User: The target is a bacterial SpoVG family protein.

Target sequence: MSKGNGEVMSVTILPNTKSSPQGKLADAEVIFGAASGPLNGLRLIGFAVWERRDGGRNVTFPARQYSVNGERRSFALLRPANGDASVQDAIRQSILDAYSRFEAAS

Starting binder sequence: GKPVKLNERQIKQYFTDYIFNLKIFDKEKMIRLFIEDYEKEYNLTKKQKKELKKILEKGWKEFEKDYLN

A model of the two together, with the target as the first chain:
Amino acid sequence: MSKGNGEVMSVTILPNTKSSPQGKLADAEVIFGAASGPLNGLRLIGFAVWERRDGGRNVTFPARQYSVNGERRSFALLRPANGDASVQDAIRQSILDAYSRFEAAS
Amino acid sequence: GKPVKLNERQIKQYFTDYIFNLKIFDKEKMIRLFIEDYEKEYNLTKKQKKELKKILEKGWKEFEKDYLN
């Protein structure tokens, strides 16, 4: 089989086929592979790909919402463990790359 | 909380995610809520809090340009 047997993760793109929310191109899920140890075979859901007005794209990360004094708040579920936000950049780029490949094959 | 060095690019990205996650398109409210949450994790000097607010105002302007107008 391919080198993918030792992959840490792959991305599944779930295109938004509805007219709403405005600007949402897709949901995305991260599937953990054999190189992820105890995470192997699990998926993390809740990423989304959004279109900018200029055609560029952004990725939002999974978050839990909660309320404080009647006001909604947001708490990101996938956070840097030691303050190094660059680790989020890599997964963001992987999702964007996956969306580009999905788009090209459609 | 912890001391922090403000990273403008990172903060704008987190703020964009925050706005999308809450879907409350109200500038003053989103800035206030983000600062309150940020201060739960980090100790900010008065200078840093003013700097953070300026960064978030730039982030809001970019969000409006990129997504709302």

Model: All structures and outcomes here, whether gains, losses or ties, are computational estimates rather than measurements.

User: What happens with binder mutations Asn21Met in helix 1 and Leu33Tyr in helix 2?

Model: The starting design, our reference, has no reliable docked position, so neither old residue has known contacts. The new design scores below it. Its position is also uncertain, leaving no interface to explain why.

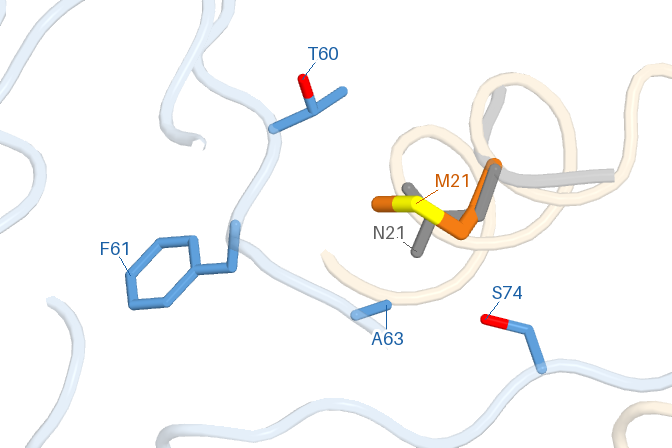
Asn21Met near target Thr60, Phe61 and Ala63, with the old side chain gray, the new one orange and target residues blue. Here and below, any dashes link polar atoms that lie close in one sampled model; the text goes by what most predictions agree on, which may be fewer bonds.

User: What about Gln10Ala, Tyr14Arg and Phe20Val in helix 1, with Glu36Arg in helix 2?

Model: Again, the old residues have no dependable contacts. Predicted affinity is lower, and the binder still finds no clear placement. The starting design remains the reference.

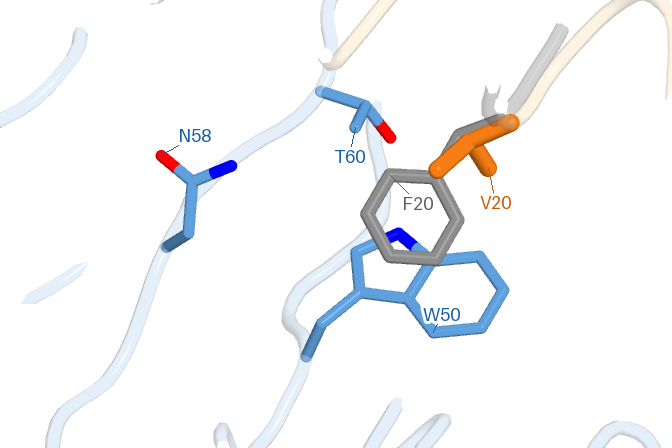
Phe20Val near target Trp50, Asn58 and Thr60.

User: And Gln10Leu with Asn21His?

Model: Both replace helix 1 amides whose partners are unknown. This design is predicted to bind far more tightly and becomes the reference. A credible interface now appears. Leu10 rests against target Pro80, Gly83 and Ala85, a patch suited to a nonpolar side chain. His21 hydrogen-bonds to the target's Phe61 backbone and touches Ala63, while its own backbone bonds to Gln65. The pair may anchor helix 1 at separate points, though their contributions cannot be separated here.

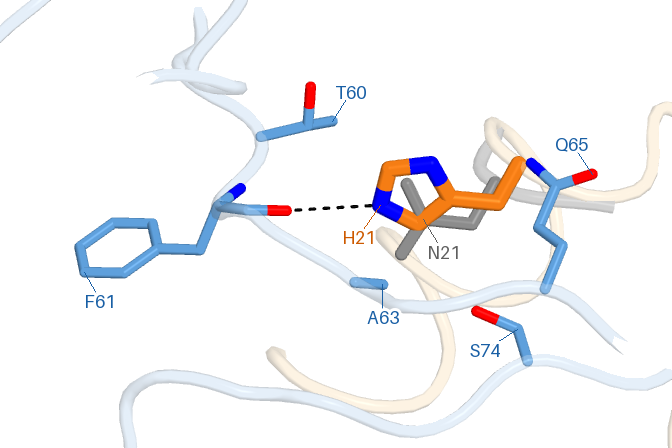
Asn21His with target Thr60, Phe61, Ala63 and Gln65.

User: How do Arg9Lys and Glu36Gln fare?

Model: Binder Arg9 touches target Ala85 and forms a salt bridge with Asp89. Glu36 pairs with target Arg73 but lies near the similarly charged Glu71. Predicted binding is reduced, so the reference stands. Lys9 keeps the same partners, while Gln36 only hydrogen-bonds to Arg73. Losing that charge pair may outweigh the relieved repulsion, or lysine may fit less well than arginine.

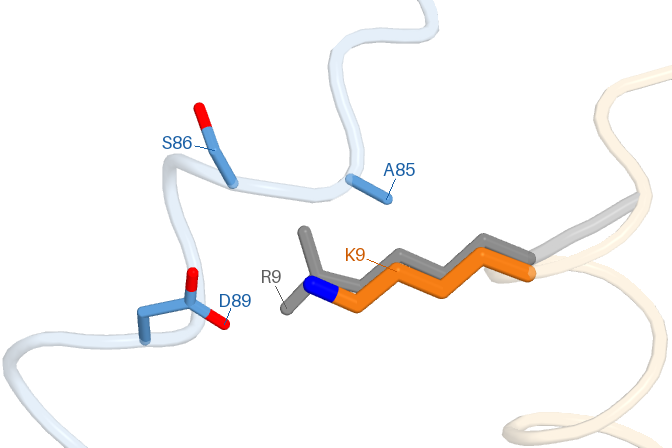
Arg9Lys with target Ala85, Ser86 and Asp89.

User: What does Phe20Leu do alone?

Model: Binder Phe20 lies against target Trp50 and Thr60. The mutation is predicted to be beneficial and is carried forward. Leu20 touches the same residues, while helix 3 loses the bond from Lys65's backbone to target Arg53 and Asp66's salt bridge with target Arg52. The contacts do not explain the gain, though a smaller hydrophobic group may sit more comfortably here.

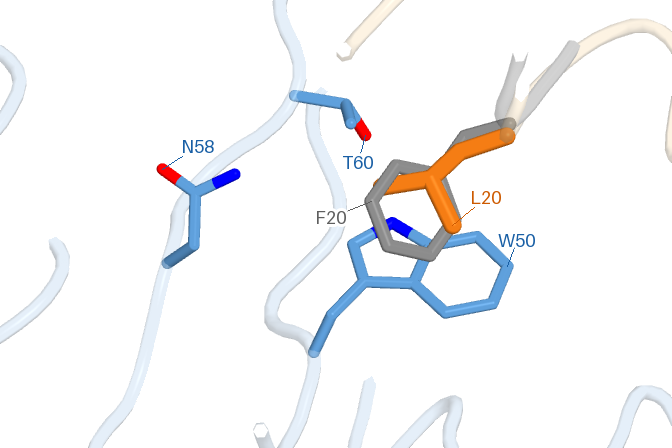
Phe20Leu with target Trp50, Asn58 and Thr60.

User: What about Leu22His with Glu41Ile?

Model: Binder Leu22 nestles against target Arg72, Arg73 and Ser74, its backbone bonding to Arg72. Glu41, in helix 2, forms a salt bridge with target Arg79. The design is predicted to bind much more weakly and is set aside. It no longer docks reliably, perhaps from disturbing the leucine's fit, removing the charge pair, or both.

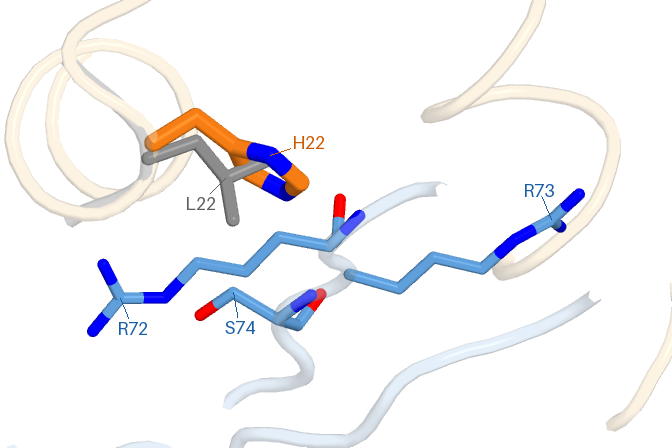
Leu22His near target Arg72, Arg73 and Ser74.

User: And Asp17Leu with His21Tyr?

Model: Both original residues hydrogen-bond to the target's Phe61 backbone, with Asp17 also touching Thr60 and His21 contacting Ala63 and Gln65. Predicted affinity is far lower, and the reference is unchanged. The binding position becomes uncertain. Leucine's side chain cannot hydrogen-bond, and tyrosine may reach too far to replace histidine.

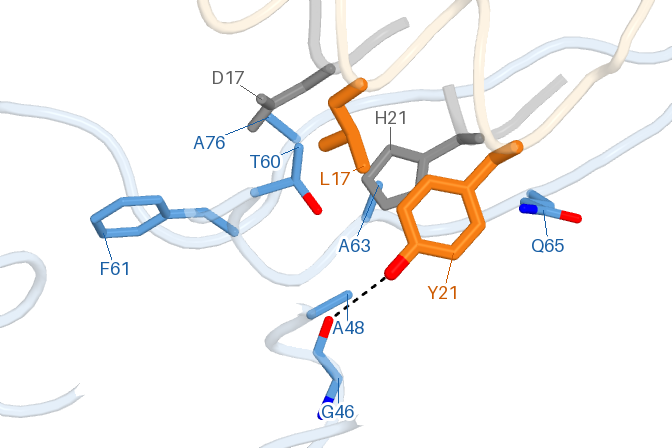
His21Tyr and Asp17Leu near target Thr60, Phe61, Ala63 and Gln65.

User: How about Leu10Gln and Leu20Met, plus the loop mutations Lys23Gly and Asn43Ser?

Model: Leu10 covers target Pro80, Gly83 and Ala85, Leu20 meets Trp50 and Thr60, and Lys23 touches target Pro21. Asn43 has no lasting partner. This design scores below the reference and is dropped. Gln10 retains only Ala85, Met20 keeps the leucine's partners, and neither new loop residue engages the target. Although binder Asn69 gains a backbone bond to target Arg53, thinner packing at position 10 plausibly contributes to the loss.

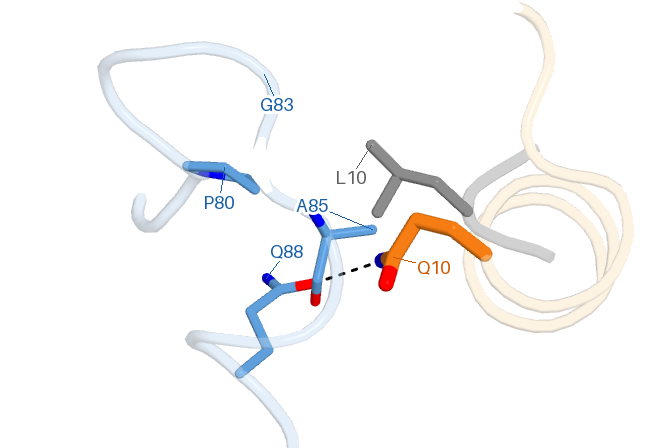
Leu10Gln with target Pro80, Gly83 and Ala85.

User: What does Leu20Gln do by itself?

Model: It replaces the leucine against target Trp50 and Thr60. The mutation is predicted to be strongly deleterious, so Leu20 stays. Gln20 still touches both, but probably pays for burying a polar amide without a hydrogen-bond partner. The same neighbors need not mean the same quality of contact.

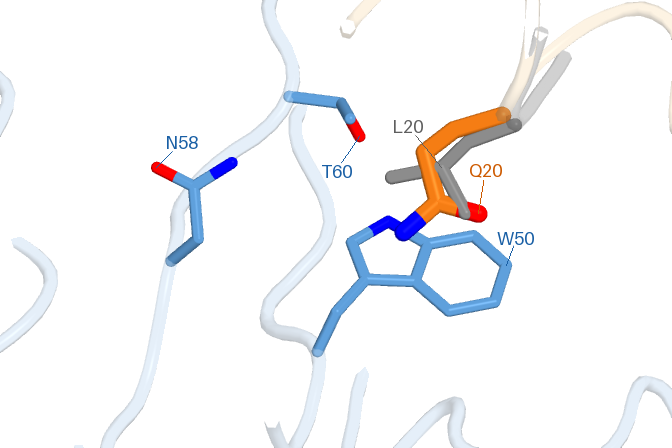
Leu20Gln with target Trp50, Asn58 and Thr60.

User: What about Asp17Lys, Ile24Ser, Glu64Lys and Lys65Glu?

Model: Asp17 contacts target Thr60 and the Phe61 backbone. Ile24, in a loop, grazes target Arg72. In helix 3, Lys65 brushes target Arg53 and Glu64 has no stable partner. Predicted binding is sharply reduced, and the reference holds. No trustworthy interface remains. Asp17 is the most engaged of these residues, making its charge reversal a likely but unproven cause.

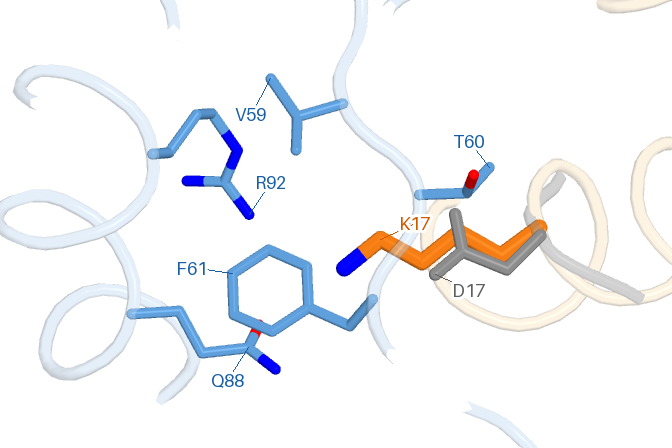
Asp17Lys near target Val59, Thr60 and Phe61.

User: And Tyr14Phe with Asp37Tyr?

Model: Binder Tyr14 touches target Ala76 and Arg79, while Asp37 leans on target Arg73 and forms a salt bridge with it. Predicted affinity is lower, so neither is kept. Phe14 shifts to target Pro80 and Gln88, and Tyr37 meets Phe75 and bonds to the Ala76 backbone. Binder Glu36 escapes repulsion from target Glu71, but binder Asp66 approaches target Asp54. The new contacts may not repay this clash of charges and the lost Arg73 interaction.

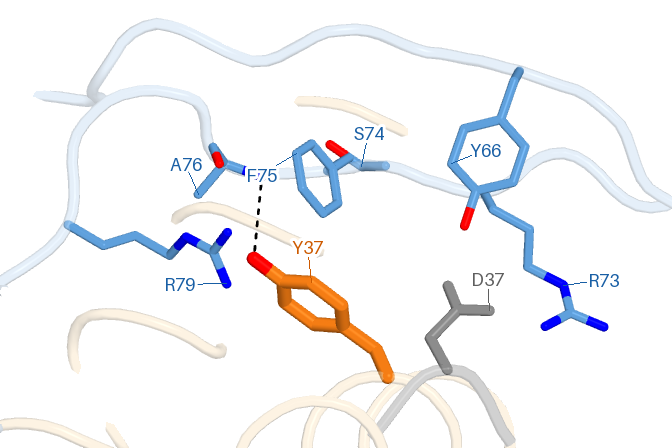
Asp37Tyr with target Arg73, Phe75 and Ala76.

User: How do Asp17Glu, Leu20Tyr, Leu22Met and Leu33Ala fare together?

Model: On the target, Asp17 engages Thr60 and Phe61, Leu20 meets Trp50 and Thr60, Leu22 lies along Arg72 to Ser74, and Leu33 touches Arg73. The design scores far below the reference, which stays. Its placement is unresolved. Reshaping so many contact residues probably spoils the fit, but none can be singled out.

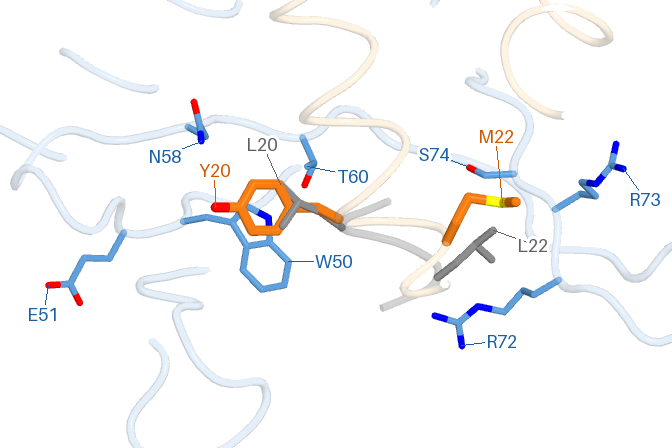
Leu22Met and Leu20Tyr near target Trp50, Thr60, Arg72 and Arg73.

User: What about Lys29Tyr and Asp37Asn in helix 2?

Model: Lys29 only skims target Glu71, and Asp37 has its salt bridge with Arg73. Predicted binding is essentially unchanged, and the reference is retained. Tyr29 now rests on Glu71 and hydrogen-bonds to it, while Asn37 bonds to Arg73 and the target's Ser74 backbone. These contacts may offset the missing charge pair.

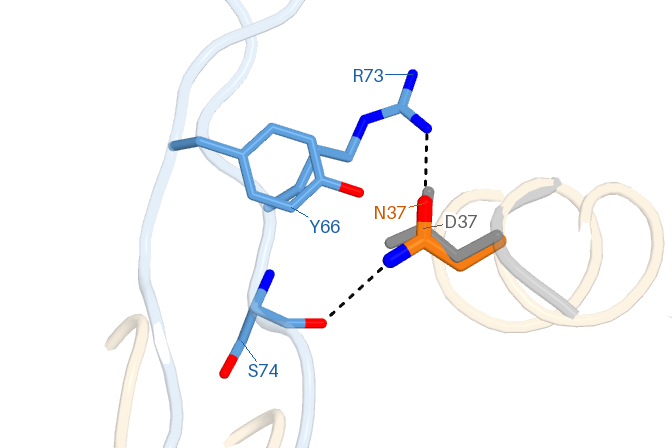
Asp37Asn with target Tyr66, Arg73 and Ser74.

User: And Gln13Asn with Leu33Asn?

Model: Binder Gln13 lightly touches target Gln88 and Arg92, and Leu33 sits against Arg73. This design is predicted to bind more tightly and becomes the reference. Asn13 just brushes Arg92, whereas Asn33 keeps the packing and hydrogen-bonds to target Glu71 and Arg73. Glu71 loses both its salt bridge with binder Arg32 and its repulsion with binder Glu36, and Asn69's backbone bonds to target Arg53. An amide, able to donate and accept hydrogen bonds, plausibly suits this mixed-charge patch, although Asn33 is not tested alone.

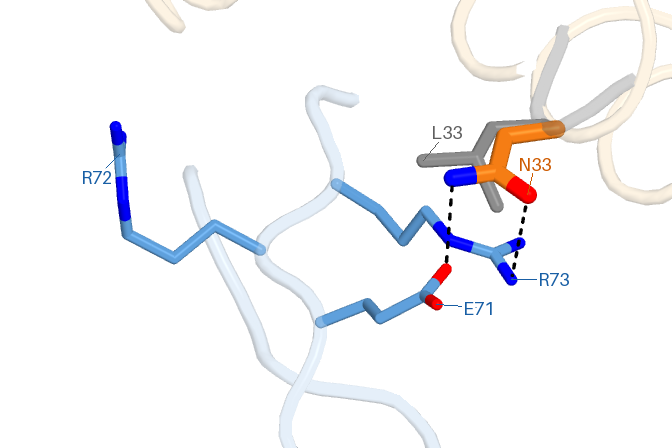
Leu33Asn with target Glu71, Arg72 and Arg73.

User: What does His21Thr do?

Model: His21 bonds to the target's Phe61 backbone, touches Ala63 and makes a backbone bond to Gln65. The mutation is predicted to be deleterious, so histidine stays. Thr21 merely touches Gln65, and is probably too short to reach Phe61.

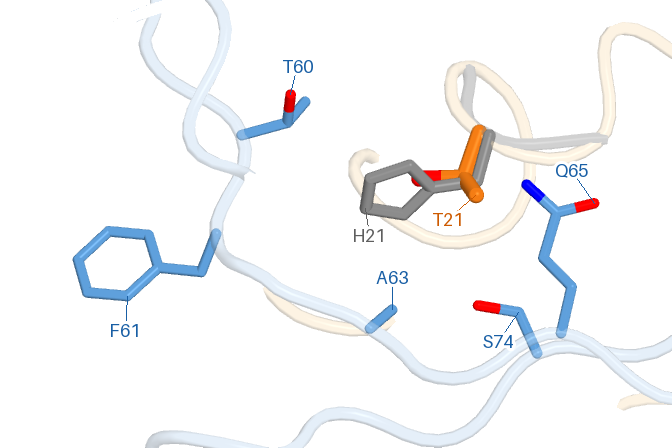
His21Thr with target Phe61, Ala63 and Gln65.

User: How about Tyr14Leu, Lys23Gly, Phe25Tyr and Phe34Tyr?

Model: Tyr14 contacts target Ala76 and Arg79. Lys23 touches target Pro21 and bonds to the Gln22 backbone, while neither phenylalanine has a persistent target partner. Predicted binding is improved, and all these mutations enter the reference. Leu14 keeps only Arg79, and the others make no lasting target contact, so the contacts leave the gain unexplained. The binder's own shape might be responsible.

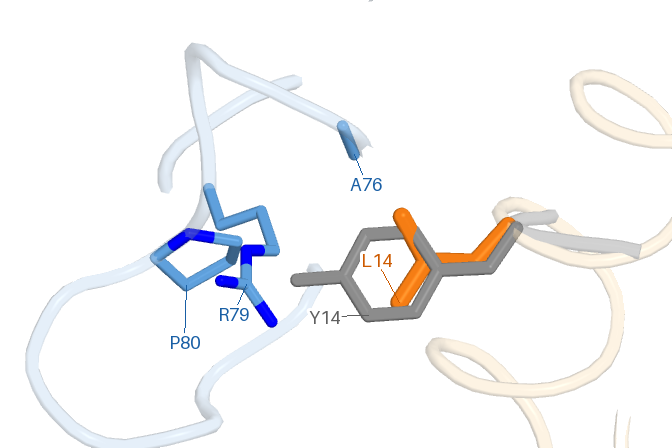
Tyr14Leu with target Ala76, Arg79 and Pro80.

User: What about Glu41Arg, with Asp66Glu, Tyr67His and Leu68Tyr in helix 3?

Model: Glu41 pairs with target Arg79. Asp66 rests on target Arg52, forms a salt bridge with it and bonds backbone to backbone with Arg53. Tyr67 touches Arg52 and hydrogen-bonds to target Asn58, while Leu68 grazes Arg53. Predicted affinity is much lower, and the reference stands.

Glu66 preserves the aspartate's contacts. His67 only touches Asn58 and makes a backbone bond to Arg53, and Tyr68 spreads over target Gln22, Gly23, Glu51 and Arg53. Binder Glu64 replaces Asn69 in bonding to Arg53. Meanwhile, Arg41 moves to target Phe75, and both it and Leu14 are out of contact with Arg79. Putting a positive charge near that arginine is a plausible cause, though the helix 3 mutations may contribute.

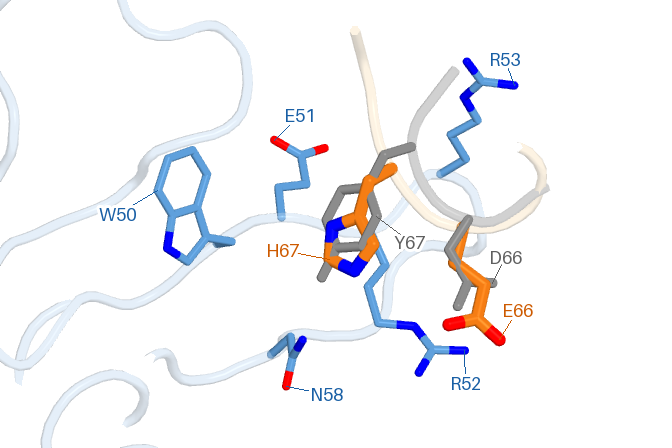
Tyr67His and Asp66Glu with target Arg52, Arg53 and Asn58.

User: Which design is best overall, and what does this target want?

Model: The best carries Gln10Leu, Gln13Asn, Tyr14Leu, Phe20Leu, Asn21His, Lys23Gly, Phe25Tyr, Leu33Asn and Phe34Tyr. It is predicted to bind far more tightly than the start, with a confidently modelled interface.

Final sequence: GKPVKLNERLIKNLFTDYILHLGIYDKEKMIRNYIEDYEKEYNLTKKQKKELKKILEKGWKEFEKDYLN

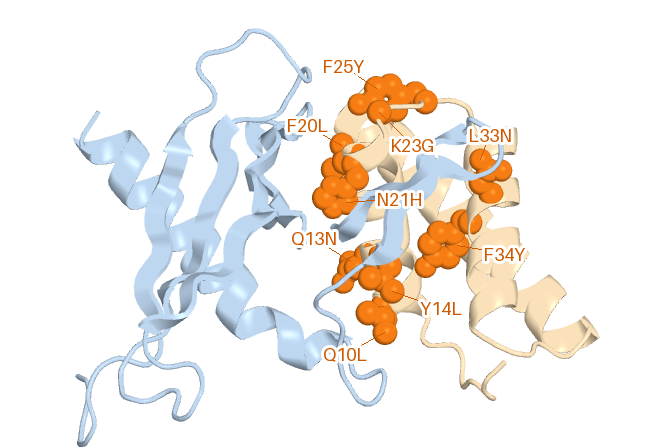
The final complex, with the target pale blue, the binder pale orange and side chains that differ from the start as orange spheres.

On binder helix 1, the predictions favor leucine at 10 against target Pro80 and Ala85, at 20 against Trp50 and Thr60, and at 22 along Arg72 to Ser74. They favor Asp17 and His21 for hydrogen bonds to the target's Phe61 backbone, and Arg9 opposite Asp89.

On helices 2 and 3, they favor acidic or polar partners for the target's arginines: Glu36 and Asp37 for Arg73, Glu41 for Arg79 and Asp66 for Arg52, with Asn33 bridging Glu71 and Arg73 and Tyr67 reaching Asn58.

The clearest things to avoid are glutamine at 20 and threonine at 21, each tested alone. Replacing Asp17, Leu22 or Glu41 also looks risky, as every such design is predicted to bind much more weakly, though always alongside other mutations.